The target is a DUF2442 domain-containing protein from bacteria, and the binder is a 90-residue minibinder.

Target sequence: MIPRIKSVKPLEKYMLHVTFDDGRDCLYDVGEDIENIKGYEDLKIIHGLFEQVQLDESRTCVFWNDFIDLPSDAIYEYGKGKAESYE

Starting binder: SEEEREIRIYLLERKEDFITRLVERVLEDEDIDDEEALELLQYLYQRMSKLLELAEAQEGVEDEFFEAIRNALEFLDDAIADRQRRIRRQ

Predicted structure:
């Protein structure tokens, strides 16, 4: 089953709060992608870009621009438990 | 610069991989209904079509990558038609 994202919200330290149609609630660490994927450092370098994250119409990925996106299945698989665990 | 161009091409190739993986997940899902599958495949087709536009606008993209995108679009066309036929039989 493809996880469908209900909402995405940018948080501090390059974290995303992501919720899914099935009720799953995740914190996803984009900082890992920034360090490991060439070209993703733009999320730190370009002022304000990280905060501009958008959900695509099919709700199967989030994106920042034409070149930087993350698929829903990666967020679902590698996201950390519930967002409140980071308060 | 040439390095920035190579990074952009690399990122387009990653996007193609992401889209293809999602297509495979739709087709492998035994519990998805045909109307939901069709909706997702049509949107994934739109994403692959947008990727073709980005690749066409990007200097230095290899012919093999264009071929991969066009083959993926043809595969998606066939998958969409198959789901449309399933729905019409019901």
């Amino acid at each position: 089953m493809i996880p469908r994202i209900k909402s995405v919200k940018p948080l501090e330290k390059y974290m995303l709060h992501v919720t899914f149609d099935d009720g799953r609630d995740c914190l996803y660490d984009v900082g890992e992608d920034i360090e490991n994927i060439k070209g993703y450092e733009d999320l730190k370098i370009i002022h304000g870009l990280f905060e501009q994250v958008q959900l695509d119409e099919s709700r199967t990925c989030v994106f920042w621009n034409d070149f930087i996106d993350l698929p829903s299945d990666a967020i679902y698989e590698y996201g950390k438990g519930k967002a409140e665990s980071y308060e | 610069s040439e390095e920035e161009r190579e990074i952009r091409i690399y990122l387009l190739e990653r996007k193609e991989d992401f889209i293809t993986r999602l297509v495979e997940r739709v087709l492998e899902d035994e519990d998805i209904d045909d109307e939901e599958a069709l909706e997702l495949l049509q949107y994934l087709y739109q994403r692959m079509s947008k990727l073709l536009e980005l690749a066409e606008a990007q200097e230095g993209v290899e012919d093999e990558f264009f071929e991969a995108i066009r083959n993926a679009l043809e595969f998606l066309d066939d998958a969409i038609a198959d789901r449309q036929r399933r729905i019409r039989r019901q």

Every structure and every effect on binding described here was computed by a structure prediction model that judged the modelled interface; nothing was measured in a laboratory.

### Trial 1: E3->F/L11->F

Both swaps were in the binder's helix 1, and together they are predicted to be strongly deleterious, so the starting design remained the template. In that template, L11 packed against Y40 and F67 of the target, while E3 had no steady contact with it. With both phenylalanines in place, the model found no placement it could trust, so there are no new contacts to compare. One possible reason is that the larger ring at position 11 did not fit where leucine had. Because E3->F came along with it, the pair cannot be separated.

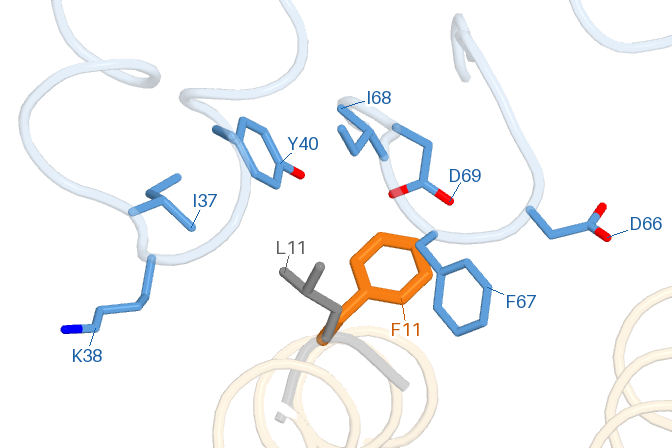
Binder swap L11->F, with the old side chain in gray, the new one in orange and target residues including Y40, F67 and D69 in blue; the variant is laid onto the earlier design's pose. These views use one predicted model apiece and draw its polar contacts as dashes; the discussion ignores those that don't recur across predictions.

### Trial 2: R8->K

This single swap in helix 1 is predicted to be beneficial, and the lysine version became the new template. R8 had packed against the target's F67, and K8 did the same, so one positively charged, flexible side chain replaced another. Elsewhere, the binder's E39 gained a salt bridge with the target's R4. The contact at position 8 was unchanged in kind, so it does not explain the gain; the new salt bridge may have contributed.

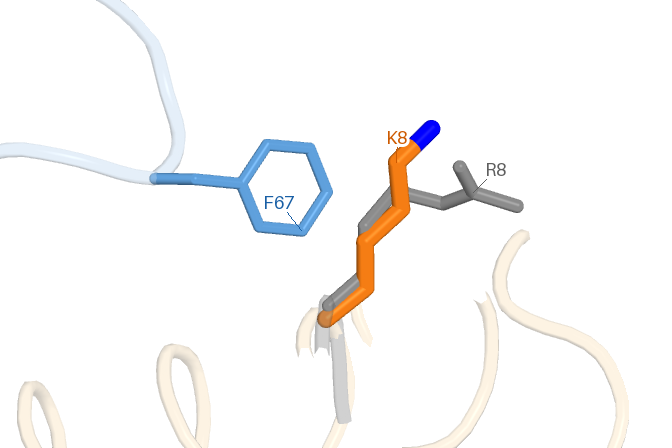
Binder swap R8->K beside target residue F67.

### Trial 3: R47->A

Removing the arginine side chain from this helix 2 position is predicted to weaken binding, and the template was kept. R47 had been busy: it formed a salt bridge with D56 of the target, hydrogen-bonded to S58 and T60, and packed on C61. A47 had no steady contact with the target, and the neighbouring Y43 of the binder lost its packing on E57. Alanine is small and uncharged, so the likely reason is simply that it could replace none of these interactions.

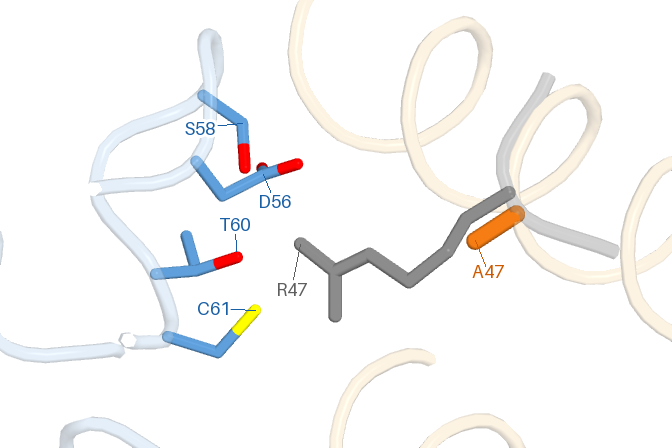
Binder swap R47->A near target residues D56, S58, T60 and C61.

### Trial 4: K15->R/E36->K

The first swap was in helix 1 and the second in helix 2. Together they score far below the template, which stayed in place. At position 15 the charge was kept: K15 had packed on D66 and bridged to D69, and R15 still bridged to D69 while hydrogen-bonding to the backbone of N65 and D66. At position 36 the charge was reversed. E36 had formed a salt bridge with the target's R4, whereas K36 put a second positive charge close to it. Repulsion there is a plausible cause, though the trial does not isolate it.

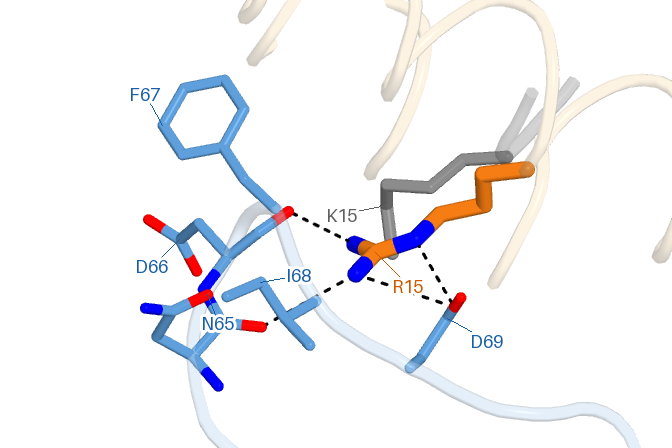
Binder swap K15->R near target residues D66, F67 and D69.

### Trial 5: E39->P

Proline at this helix 2 position is predicted to be strongly deleterious, and the template did not change. E39 had made a salt bridge with R4 of the target; P39 made no steady contact. Nearby, Y43 gained a hydrogen bond to D56 and packing against it, while R47 lost its hydrogen bond to T60. Proline fits poorly within a helix, so a disturbed helix 2 probably mattered as well as the lost charge pair.

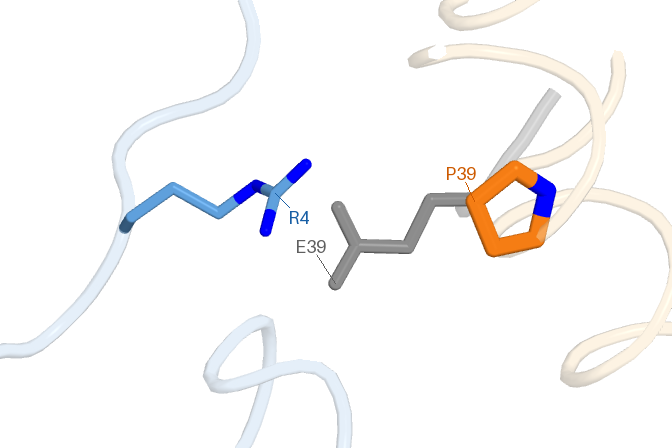
Binder swap E39->P beside target residue R4.

### Trial 6: L11->D

Aspartate replaced leucine in helix 1, this time with no other change. Predicted affinity is far lower, so the template still had L11. That leucine packed on the target's Y40 and F67, and with D11 the model no longer gave a dependable pose. A likely reason is that a negatively charged side chain is a poor partner for two aromatic residues that had been in contact with a greasy one.

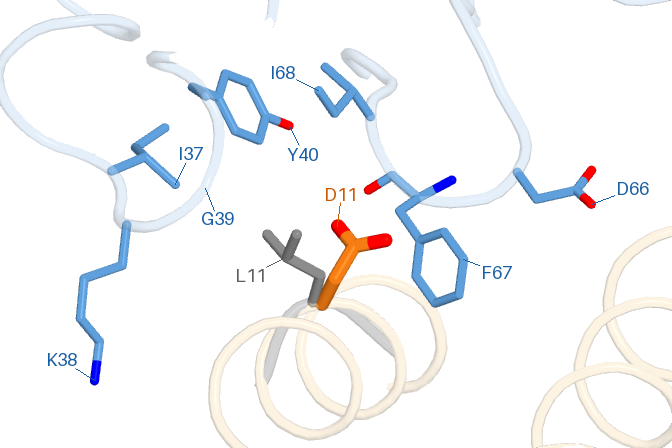
Binder swap L11->D near target residues Y40, D66 and F67, with the variant laid onto the earlier design's pose.

### Trial 7: R25->L/Y43->L

One leucine went into helix 1 and the other into helix 2. The pair is predicted to be beneficial and was carried forward as the new template. R25 had packed on I2 and D73 of the target and formed a salt bridge with D73; L25 kept the packing but gave up the charge pair. L43 packed on E57 and S58, just as Y43 had. Around them, L22 gained packing on T60, L40 gained packing on S58, and D29 gained a hydrogen bond to the backbone of I2. Leucine may suit I2 better than arginine because both are nonpolar, but the share due to each swap is unknown.

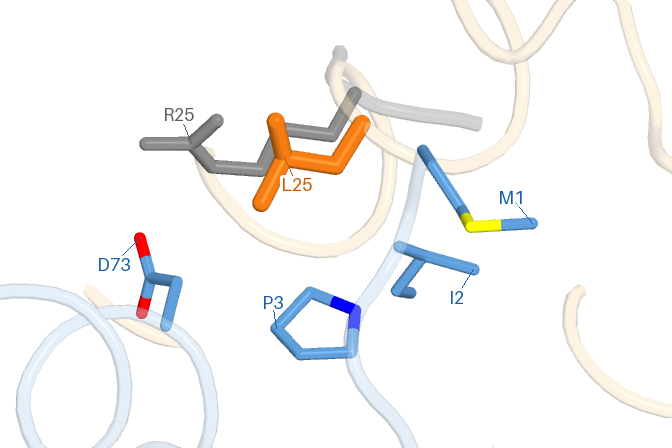
Binder swap R25->L near target residues M1, I2, P3 and D73.

### Trial 8: Y10->Q/L40->F

These swaps, in helix 1 and helix 2 respectively, score below the template together, and neither was kept. Y10 had packed on the target's K38, a contact that Q10 did not make. F40 still packed on I2 and R4, but it touched T60 where L40 had touched S58. K15 gained contacts with D66, while D29 lost its hydrogen bond to the backbone of I2 and E36 lost its salt bridge with R4. The larger ring at position 40 may have disturbed its surroundings, but the lost Y10 contact is an equally open explanation.

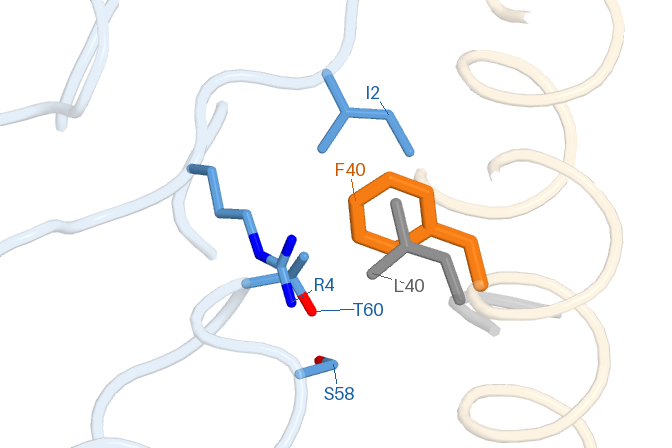
Binder swap L40->F near target residues I2, R4, S58 and T60.

### Trial 9: E36->Q

Neutralizing this helix 2 glutamate is predicted to be about neutral, so the template was left as it was. The salt bridge between E36 and the target's R4 disappeared, Q36 made no steady contact, and L40 lost its packing on I2. Glutamine is similar in size but uncharged, which suggests that the charge pair added little to predicted binding. Set beside trial 4, this makes the loss of that salt bridge alone an unlikely cause of the large drop seen there.

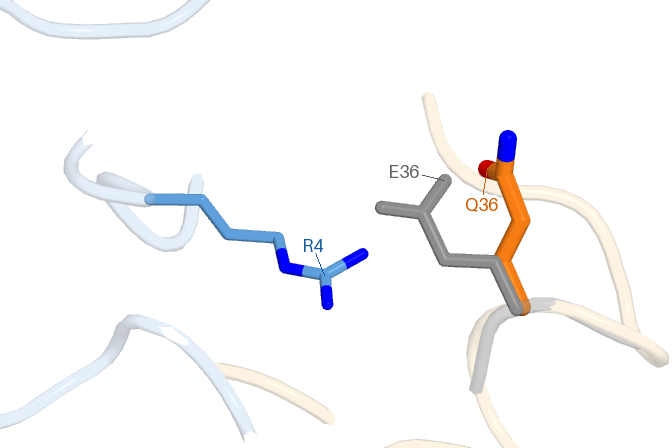
Binder swap E36->Q beside target residue R4.

### Trial 10: I7->Y/L22->Q/V26->Q/K50->N

Three swaps in helix 1 and one in helix 2 gave much weaker predicted binding, and the template was retained. I7 had packed on K38 of the target and V26 on I2; their replacements made no steady contact. L22 had packed on T60 and P71, whereas Q22 packed on I2 and hydrogen-bonded to D73. K50 had only grazed D66, and N50 lost even that. The whole pose shifted, and L40 lost packing on I2 and S58. Putting polar side chains at two nonpolar positions is a likely contributor, though four swaps were made at once.

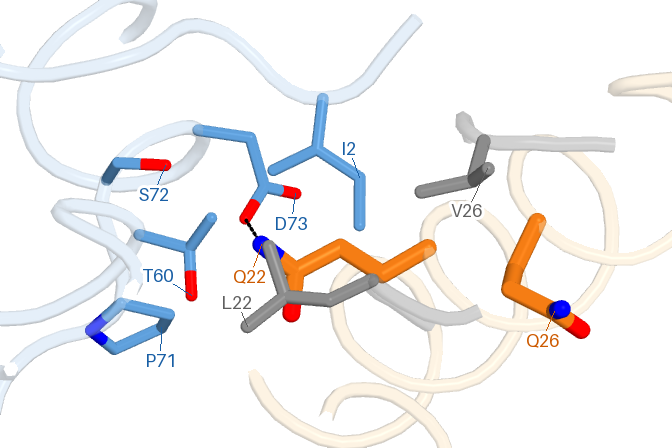
Binder swaps L22->Q and V26->Q near target residues I2, T60, P71 and D73.

### Trial 11: L22->W/E39->H

The first swap was in helix 1, the second in helix 2. Predicted affinity is far lower for the pair, and the template kept L22 and E39. L22 packed on the target's T60 and P71, while E39 by now had only slight contact with R4. The model offered no reliable pose for the variant. Tryptophan is much bulkier than leucine and may not have fitted, but the histidine cannot be excluded as a cause.

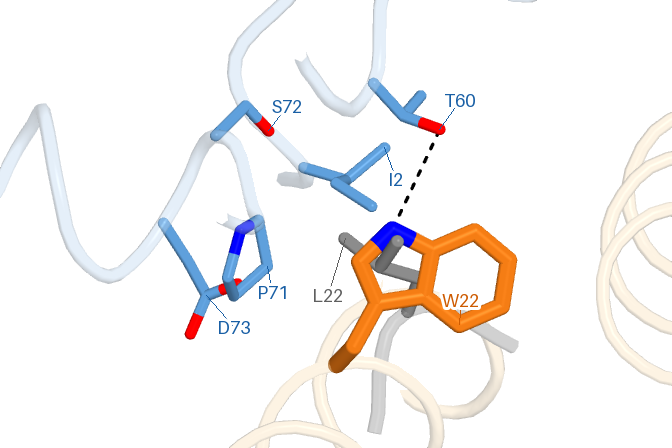
Binder swap L22->W near target residues I2, T60, P71 and D73.

### Trial 12: D31->F

This swap, in the loop between the helices, is predicted to make almost no difference, and the template was unchanged. D31 had only brushed against the target's M1, and F31 made no steady contact. With so little at stake on either side of the swap, a flat result is unsurprising.

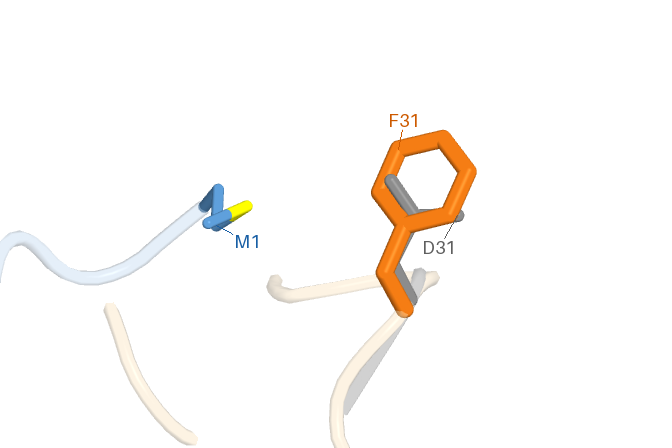
Binder swap D31->F near target residue M1.

### Trial 13: V61->A

Trimming this loop valine to alanine left predicted binding about where it was, and the template stood. Neither V61 nor A61 had a steady contact with the target, which fits the neutral outcome.

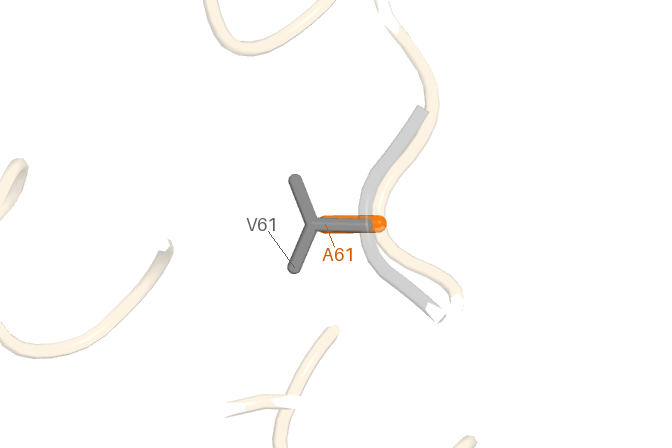
Binder swap V61->A, with no target residue close enough to be drawn.

### Trial 14: K8->I/L22->K/V26->A/D29->E

Three helix 1 swaps and one in the following loop are together predicted to be strongly deleterious; none was carried forward. In the template, K8 packed on the target's F67, L22 on T60 and P71, and V26 on I2, while D29 packed on M1 and hydrogen-bonded to the backbone of I2. No trustworthy pose emerged for the variant. Placing a charge at position 22, where a nonpolar side chain had packed, may have hurt, but the blame cannot be divided among four swaps.

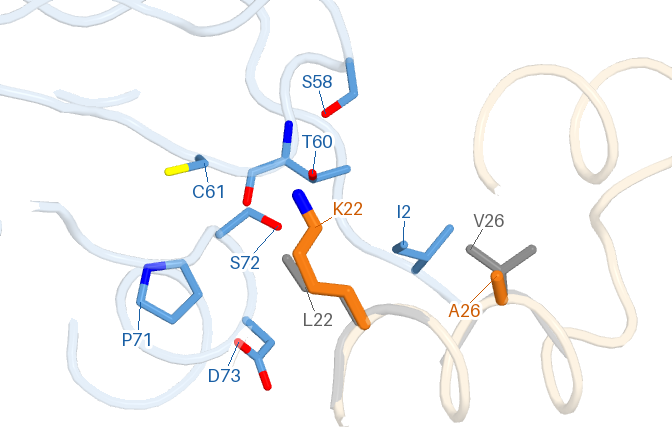
Binder swaps L22->K and V26->A near target residues I2, T60, P71 and D73, with the variant laid onto the earlier design's pose.

### Trial 15: F18->N/V23->T/L44->H/L51->V

Two swaps fell in helix 1 and two in helix 2. The set scores above the template and replaced it. F18 had packed on D69 and P71 of the target; N18 kept only P71. L44 had barely reached T60, whereas H44 packed on it and formed a hydrogen bond with it. Positions 23 and 51 had no steady target contact before or after. L22 gained packing on I2 and D73, while R47 lost its salt bridge with D56. The polar match between H44 and T60 is a reasonable candidate for the gain, but it was not tested alone.

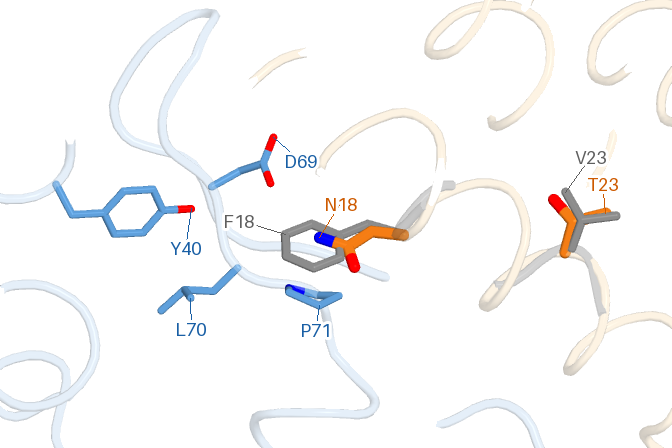
Binder swaps F18->N and V23->T near target residues Y40, D69, L70 and P71.

### Trial 16: L40->I/Q58->L

With one swap in helix 2 and one in the loop after it, predicted affinity is about the same, and the template was not replaced. I40 kept L40's packing on the target's R4 but lost S58. The binder's own Q58 had only skimmed F67, and L58 did not touch it steadily. E36 gained packing on R4. Isoleucine and leucine are alike in size and greasiness, which may explain the small effect.

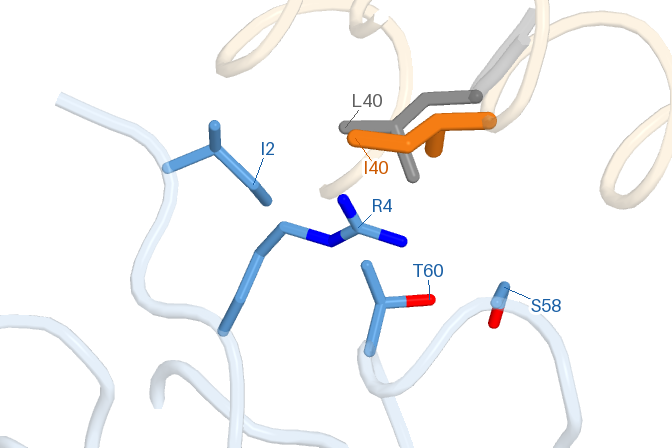
Binder swap L40->I near target residues I2, R4, S58 and T60.

### Trial 17: Y10->N

This helix 1 swap is predicted to be neutral, and the template still carried Y10. The tyrosine's packing on K38 of the target was lost, with no steady contact from N10. Meanwhile K15 gained packing on D66, and R47 a hydrogen bond to S58, which may have compensated. The contact with K38 therefore seems dispensable, which shifts some suspicion for trial 8 towards L40->F without proving it.

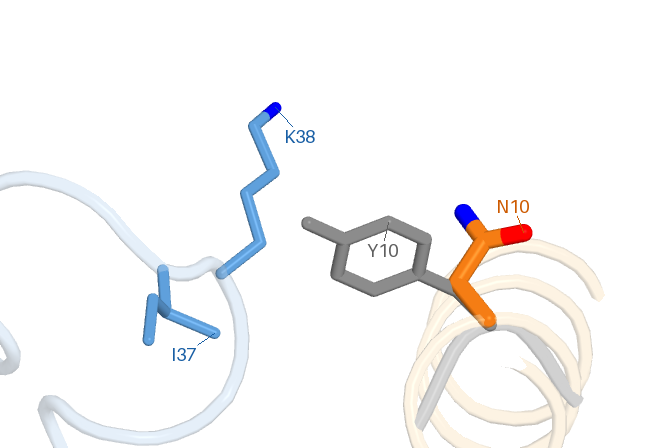
Binder swap Y10->N near target residues I37 and K38.

### Trial 18: L25->F/D29->E/I32->A/R47->V

These four swaps, one in helix 1, two in the loop and one in helix 2, lower predicted affinity greatly, and the template was kept. F25 still packed on the target's D73 but lost I2. E29 hydrogen-bonded to the backbone of M1 instead of I2, and A32 lost a faint contact with I2. R47 had hydrogen-bonded to T60 and packed on C61; V47 only grazed D56. Valine cannot hydrogen-bond through its side chain, so its loss of T60 is one likely factor among several.

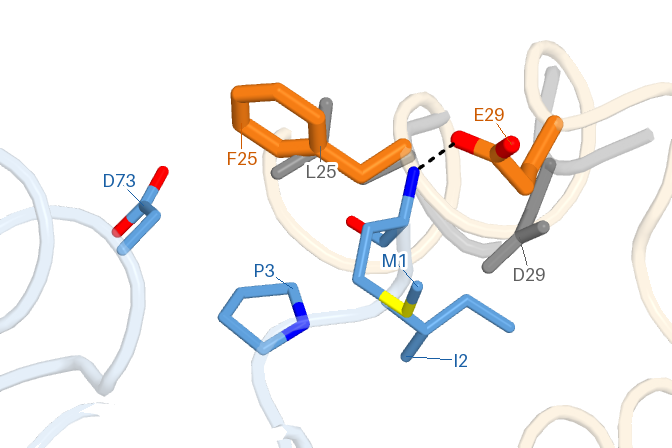
Binder swaps L25->F and D29->E near target residues M1, I2, P3 and D73.

### The final design

The overall best is the template from trial 15, which combines the swaps of trials 2, 7 and 15. Its predicted binding is far stronger than the starting design's, and its modelled interface is confident.

Final binder: SEEEREIKIYLLERKEDNITRLTELVLEDEDIDDEEALELLQLHYQRMSKVLELAEAQEGVEDEFFEAIRNALEFLDDAIADRQRRIRRQ

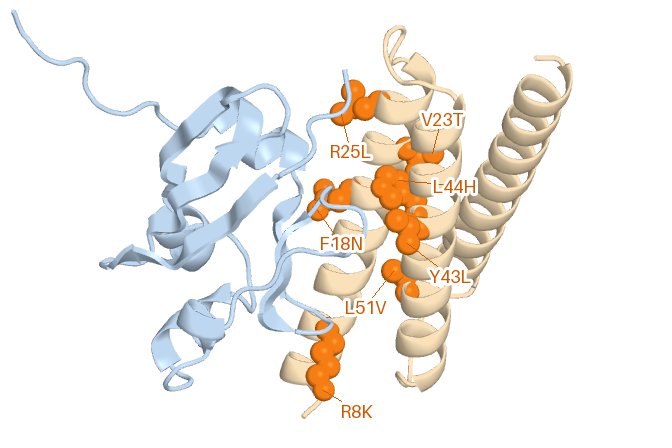
The whole final complex, with the target in pale blue, the binder in pale orange and the side chains that differ from the start as orange spheres.

### What this target wants from a binder

The predictions favor a helix 1 that presents a nonpolar face. L11 is the clearest case: it packs on Y40 and F67, and aspartate there was strongly unfavorable on its own. L22 and V26, which meet the target around I2, T60 and P71, also appear to need nonpolar side chains of moderate size, although every swap at them was tested in company. Leucine at 25 suits the same region, again with that doubt.

Charge helps at the edges. K15 pairs with D69 and R21 with D73, and lysine serves well at position 8 against F67. On helix 2, R47 deserves protection, since alanine alone weakened predicted binding. H44 probably adds a useful polar contact with T60, and position 40 accepts leucine or isoleucine, while phenylalanine is doubtful.

Some positions leave room for change: Y10 tolerated asparagine, E36 tolerated glutamine, and D31 and V61 mattered little. What the predictions advise against is proline at 39, charge at 11 and, more tentatively, a positive charge at 36 near R4, or polar, charged or very bulky side chains at 22.